# A nanobody against a nuclear transport factor 2 family protein

The target is a nuclear transport factor 2 family protein from Gammaproteobacteria.

Target sequence: MNDSKKLEHFLHVQVEHWNKGDKEGFLGCYRDIAENGLDIEYVGYPKADPWVTLNAMWDQEREKIRIDILAAIVSGNEAACHHRNNRTTGEPATHTIELYKFENGHLSARYFIGR

Starting nanobody, numbered sequentially along the chain: QVQLVETGGGLVQAGGSLRLSCAASGRTDGIPITAWFRQAPGTEREFVALIIFGFLSFYADSVKGRFVISRDNDKNMAYLQMNSLKSEDTAIYYCGATSRPLSEDLSYEDNMDYWGQGTQVTVSS

Folding the sequences together gives this model.
Amino acid sequence: MNDSKKLEHFLHVQVEHWNKGDKEGFLGCYRDIAENGLDIEYVGYPKADPWVTLNAMWDQEREKIRIDILAAIVSGNEAACHHRNNRTTGEPATHTIELYKFENGHLSARYFIGR
Amino acid sequence: QVQLVETGGGLVQAGGSLRLSCAASGRTDGIPITAWFRQAPGTEREFVALIIFGFLSFYADSVKGRFVISRDNDKNMAYLQMNSLKSEDTAIYYCGATSRPLSEDLSYEDNMDYWGQGTQVTVSS
């Protein structure tokens, strides 16, 4: 599977595992695609260890958020996604724009958090 | 207008634990950043821990591995679990918050828009 197809597959499967509550499947998607490294940035905020971030995000937010992919556009080794994060607690949904770059087994993700 | 109130301070023996709470009230929607700072007598206030979106956390080296910051976004509550306390942890602990992205040109302290009144933590030997 070429890098574009791997990236497209990852974008959908990670959300599928999130929504069905499968933590090992969710983390597994990142392990499988990011063989040579993972970077995660919340734009405008300091970087942290990406695996600590993914675990903490799951533990804190998984039960509170169901994700709809409103758009996912893949071009070569890059992608742009628009997620609507529906909150099960009754609060208004939040939105993110996510930019991905995948090259030589390295995945970089940059998240723009909407209000 | 956002008001922050710290609770949970007190006297504890070295090696013990305390949990601080920071309650936010007022217009708290859209506040992604909560942080803890501390000030010992005769010193400047120093950064302790910061949490963004309830899961992206950062710690001062002096507390890493001993303190855990967390946040319940639904209750507008932030917490600082302090374990393995040492006498040098004695200080007034303050929570701070901001709705703006952090500026690289400012310290974490100078990025905060809102502050609590502080709660005293005293660690005896």

All structures and binding effects described here are computed, not measured.

## The three CDR loops

The first mutant changes the nanobody's Ile33 to Val in CDR1, and Ile52 to Phe, Gly54 to Thr and Phe55 to Tyr in CDR2. The starting design, our baseline, has no reliable placement on the target, so the old residues have no known partners. Predicted affinity falls. The mutant cannot be placed reliably either, and no single swap can be blamed.

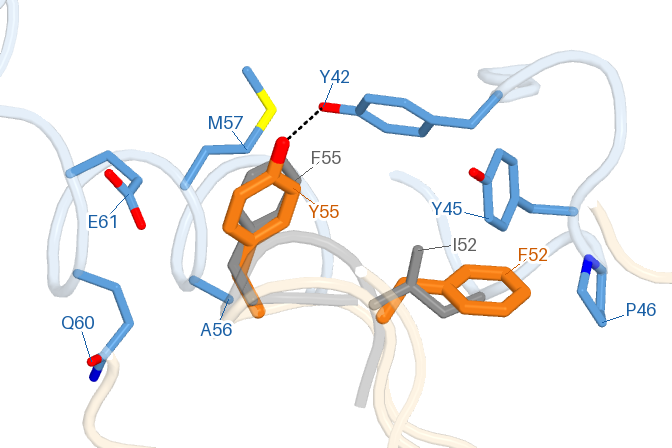
Phe55 to Tyr and Ile52 to Phe, with old side chains gray, new ones orange and target residues, including Tyr42, Tyr45 and Glu61, blue. In every panel, a dashed line is a polar contact in that particular model; the discussion ignores those that don't recur across predictions.

Next come Leu56 to Ile in CDR2 and Tyr108 to Met in CDR3, again with no established contacts. This is a poorer predicted binder. One swap moves a branch toward the backbone and the other removes a ring, but without a dependable pose their effects cannot be traced.

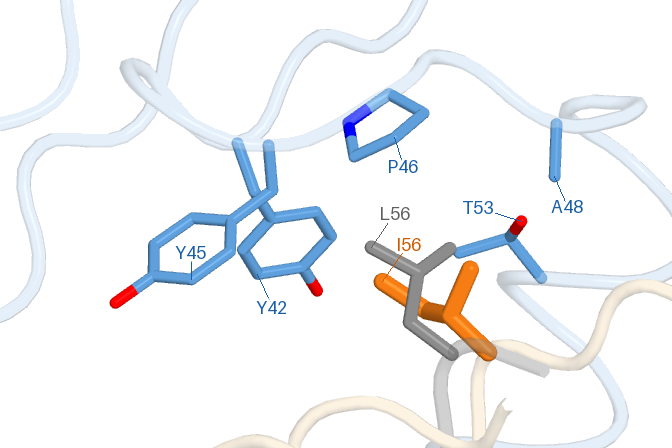
Leu56 to Ile, with target Tyr42, Tyr45 and Thr53.

Leu56, its partners still unknown, now goes to Val alone. Predicted affinity is lower. The pose remains uncertain, though the single swap suggests that leucine's length or shape matters here.

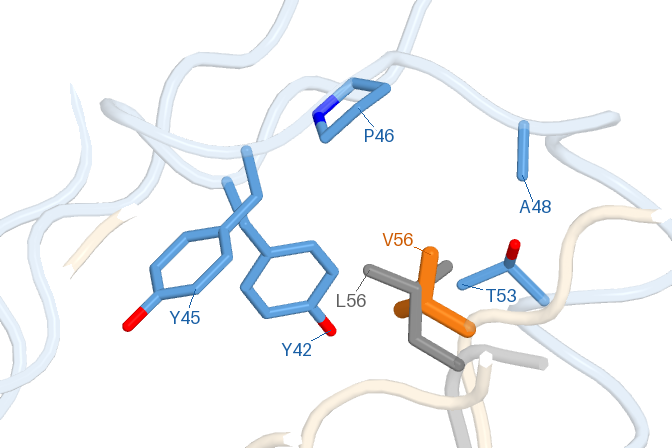
Leu56 to Val, with target Tyr42, Pro46 and Thr53.

Another mutant combines Pro32 to Thr in CDR1, Gly54 to Arg and Phe58 to Thr in CDR2, and Pro101 to Phe in CDR3, all without assigned partners. Predicted affinity falls, and no clear binding mode appears. Replacing two prolines and a glycine could reshape the loops, but no contacts are available to support that idea.

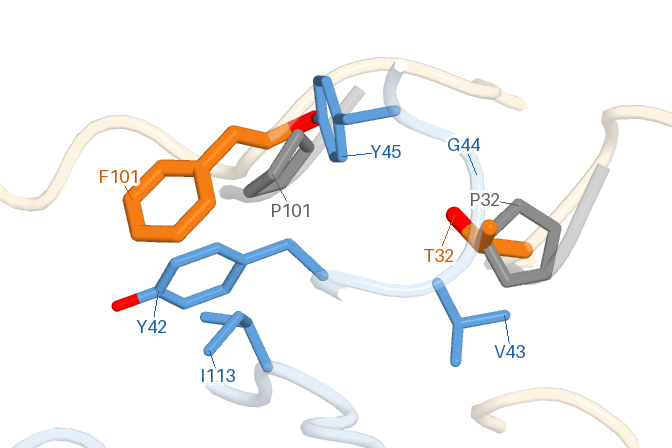
Pro101 to Phe and Pro32 to Thr, with the old binder overlaid on the new pose near target Gly44 and Tyr45.

Ile33 to Tyr puts a large aromatic ring at a CDR1 position with no defined contact. The mutant is a poorer predicted binder. Its placement is unresolved, leaving the loss unexplained.

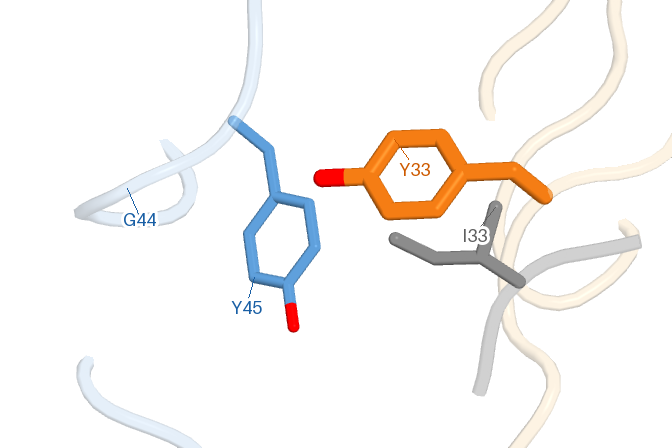
Ile33 to Tyr, with target Gly44 and Tyr45.

## The CDR2 tip

Gly54 to Ser adds a small hydroxyl-bearing side chain where the baseline has no side chain and no known partner. Predicted affinity rises sharply, and this mutant becomes the baseline. The complex now has a well-defined pose, with Ser54 hydrogen bonding to Glu61 on a target helix. The hydroxyl suits that carboxylate, and serine may also steady the loop. Threonine offers a hydroxyl too, but its earlier appearance alongside other swaps is not a clean comparison.

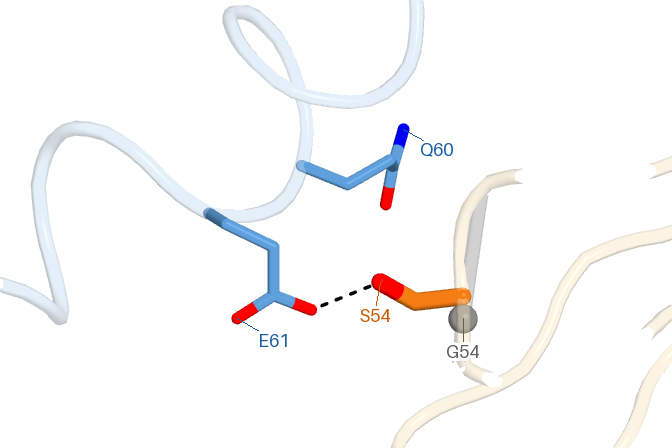
Gly54 to Ser, with target Gln60 and Glu61.

Phe53 to Val alters a binder residue that rests against target Tyr42 and Ile113, both on strands, and Tyr45 in a loop. Predicted affinity is much lower. The pose becomes unreliable, probably because valine is too short to span this aromatic and hydrophobic patch.

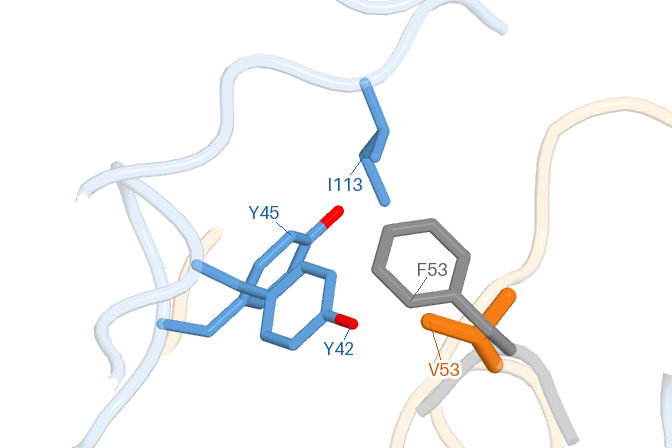
Phe53 to Val, with target Tyr42, Tyr45 and Ile113.

The next mutant carries Ile52 to Asn, Ser54 to Asn, Leu56 to Phe and Pro101 to Ser. In the baseline, Ile52 leans on target Tyr45, Ser54 bonds to Glu61, Leu56 meets Tyr42 and Thr53, and Pro101 grazes Gly44 and Tyr45. Predicted affinity falls steeply, and the defined pose is lost. A polar group against the Tyr45 ring, an altered partner for Glu61 or crowding at binder position 56 could each contribute.

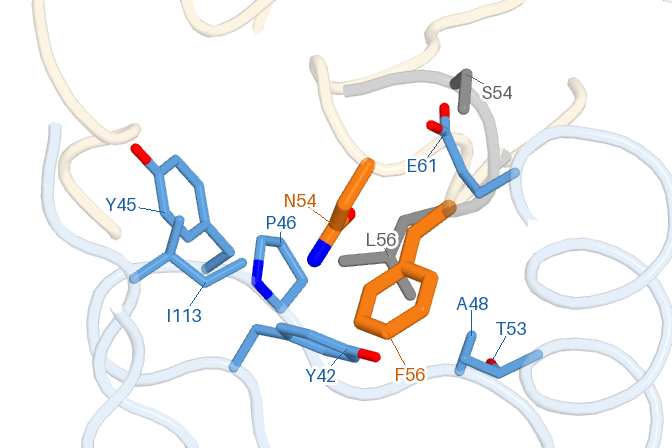
Leu56 to Phe and Ser54 to Asn, with the mutant overlaid on the baseline pose near target Tyr42, Thr53 and Glu61.

## Around the target's Tyr45 loop

Pro32 to Asn and Ile33 to Val change two CDR1 residues that both lie against target Tyr45. The result is a better predicted binder, and both swaps enter the baseline. Asn32 hydrogen bonds to Tyr45, while Val33 keeps the nonpolar contact. Elsewhere, binder Phe55 reaches target Thr53, and binder Leu102 gains a backbone hydrogen bond with Gly44 and a contact with Tyr45. The pair may let the target loop settle closer to CDR3, though neither swap is tested alone.

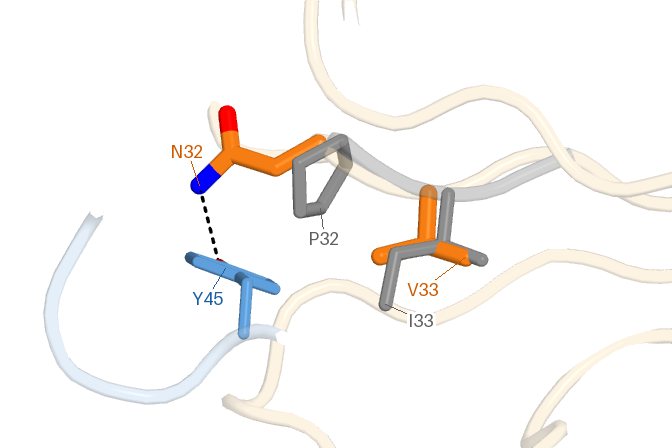
Pro32 to Asn and Ile33 to Val, with target Tyr45.

Ile52 to Val is now combined with three CDR3 swaps: Ser103 to Asp, Leu106 to Gly and Asn111 to Leu. Ile52 touches target Tyr45, while the other three have no persistent partner. Predicted affinity is higher, and all four are carried forward. Val52 stays on Tyr45, and Asp103 sits against target Gly44, forming a backbone-to-backbone hydrogen bond. Gly106 and Leu111 make no lasting contact, and binder Leu56 loses touch with target Thr53. Closer backbone pairing is a plausible source of the gain, but the credit belongs to the set.

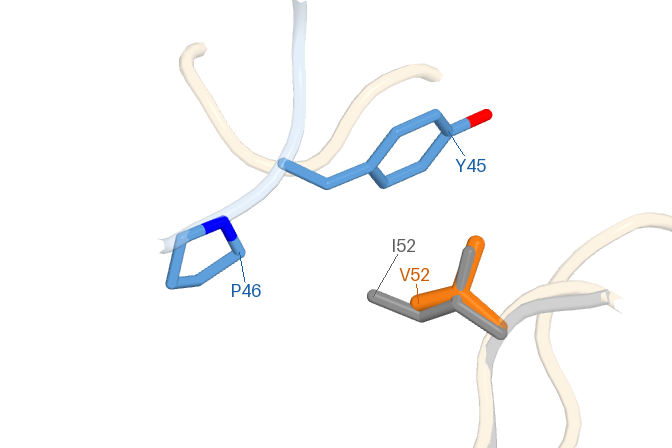
Ile52 to Val, with target Tyr45 and Pro46.

Asn32 to Tyr, Val33 to Ile, Phe53 to Pro and Phe55 to Tyr come together. In this baseline, Asn32 only brushes target Tyr45, Val33 rests on it, and Phe53 covers Tyr42, Tyr45 and Ile113. Phe55 lies across Tyr42 and the target's helical Thr53, Ala56, Met57 and Glu61. This is a far poorer predicted binder, with no trustworthy pose. Losing the Phe53 ring may be enough, given the earlier valine result, although the other swaps could add to the cost.

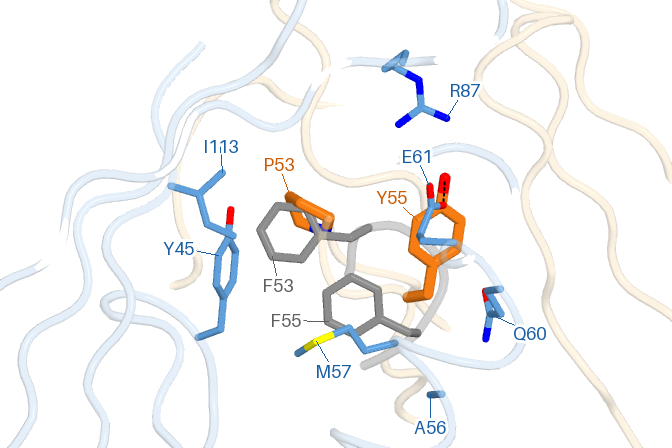
Phe55 to Tyr and Phe53 to Pro, with target Tyr45, Met57, Glu61 and Ile113.

## Other CDR1, CDR2 and CDR3 positions

Thr34 to Val in CDR1 and Ser57 to Thr in CDR2 replace residues with no consistent target contact. Predicted affinity is essentially unchanged, and the baseline stays. Val34 finds no partner and Thr57 just grazes target Ala48, so these modest swaps probably lie too far from the interface to matter.

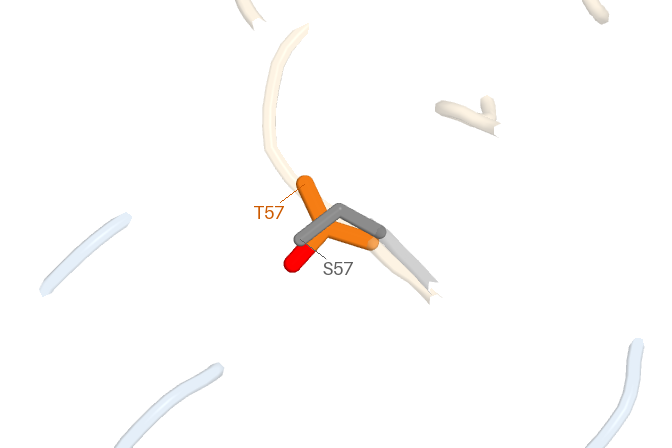
Ser57 to Thr, with no target residue close enough to be drawn.

Asp29 to Ser in CDR1 and Asp105 to Gly in CDR3 remove two negative charges. Asp29 lightly touches target Arg115, and Asp105 has no regular partner. Predicted affinity holds about level, and neither swap is kept. Neither new residue engages the target, suggesting that the glancing contact with Arg115 is worth little.

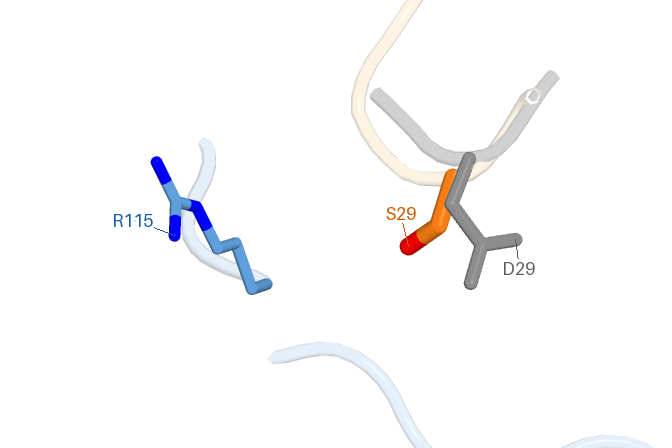
Asp29 to Ser, with target Arg115.

## CDR2 beside target residues Tyr42 to Ala48

Leu56 to Pro is paired with Tyr108 to Phe. Binder Leu56 sits against target Tyr42, while Tyr108 skims Pro46. Predicted affinity drops sharply, and the mutant has no dependable placement. Proline restricts the backbone and lacks an amide hydrogen, so it may distort CDR2, but the lost Tyr108 hydroxyl cannot be ruled out.

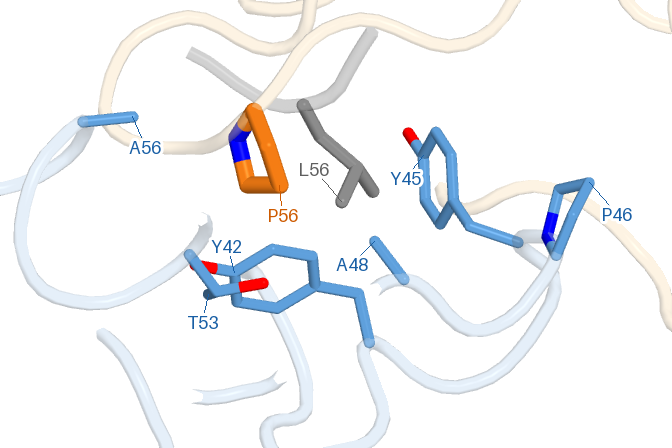
Leu56 to Pro, with target Tyr42, Thr53 and Ala56.

Leu56 to Val returns as a single swap, now on a baseline where the leucine is seen contacting target Tyr42. Once again, predicted affinity is lower. Val56 still reaches Tyr42, but neighbouring Phe55 loses its contact with target Thr53. The shorter side chain, branched next to the backbone, may shift the CDR2 tip, which would also fit the earlier loss with isoleucine in a double mutant.

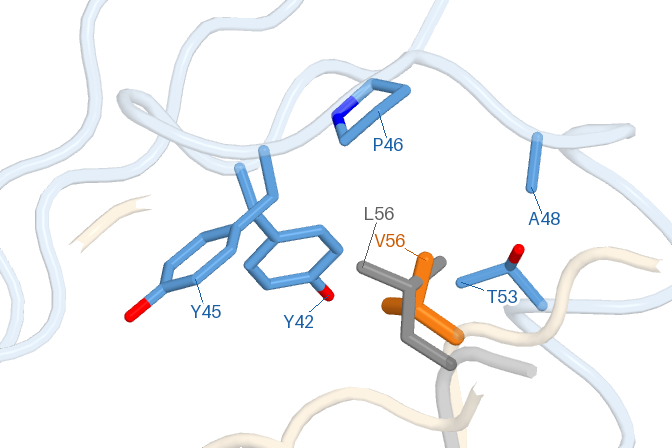
Leu56 to Val, with target Tyr42, Tyr45 and Thr53.

Asp29 to Lys accompanies Phe58 to Tyr. Asp29 has its faint contact with target Arg115, and Phe58 lies along the target loop at Pro46, Lys47 and Ala48. The mutant is a poorer predicted binder and is set aside. Lys29 has no stable partner. Tyr58 keeps the Pro46 contact and hydrogen bonds to its backbone, but leaves Lys47 and Ala48. The new bond may not repay the lost packing, and a positive charge near Arg115 could also hurt.

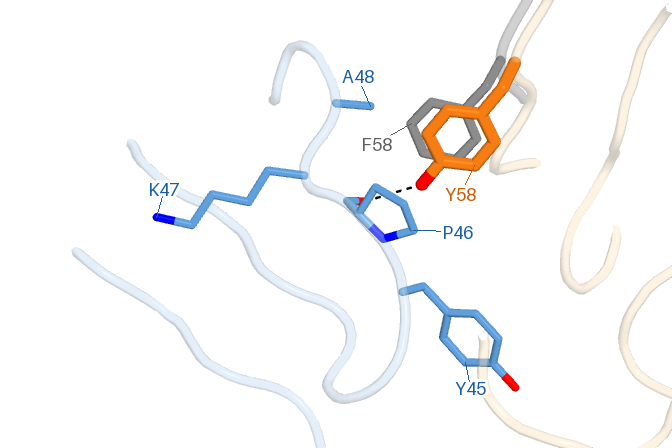
Phe58 to Tyr, with target Pro46, Lys47 and Ala48.

## What this target wants

The best design carries Pro32 to Asn, Ile33 to Val, Ile52 to Val, Gly54 to Ser, Ser103 to Asp, Leu106 to Gly and Asn111 to Leu. Its predicted affinity is far higher than the starting nanobody's, and its interface is modelled with confidence.

Final sequence: QVQLVETGGGLVQAGGSLRLSCAASGRTDGINVTAWFRQAPGTEREFVALIVFSFLSFYADSVKGRFVISRDNDKNMAYLQMNSLKSEDTAIYYCGATSRPLDEDGSYEDLMDYWGQGTQVTVSS

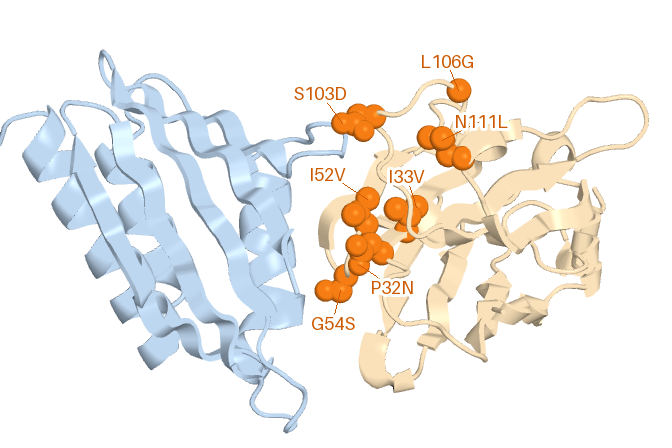
The whole final complex, with the target pale blue, the binder pale orange and side chains that differ from the start as orange spheres.

The predictions favor a largely hydrophobic CDR2 with one small hydrogen-bond donor, Ser54, facing target Glu61. Single swaps support that serine, the ring of Phe53 over target Tyr42, Tyr45 and Ile113, and the longer side chain of Leu56 against Tyr42. Binder Phe55, on the target's helical surface, and Phe58, along Pro46 to Ala48, also make broad contacts, though they are changed only in combinations.

Around target Tyr45, the favored design places compact nonpolar residues, Val33 and Val52. In CDR3, Pro101 lies against target Gly44, Leu102 covers Tyr45 and Pro46, and both Leu102 and Asp103 pair their backbones with Gly44. Framework Asp74 forms a salt bridge with target Lys64 but sits near the like-charged Glu91, a balance no mutant tests.

The predictions argue against shrinking binder Phe53 or Leu56, or placing tyrosine at position 33. With less certainty, they also disfavor proline at 53 or 56, and giving up Phe58's packing for a hydrogen bond.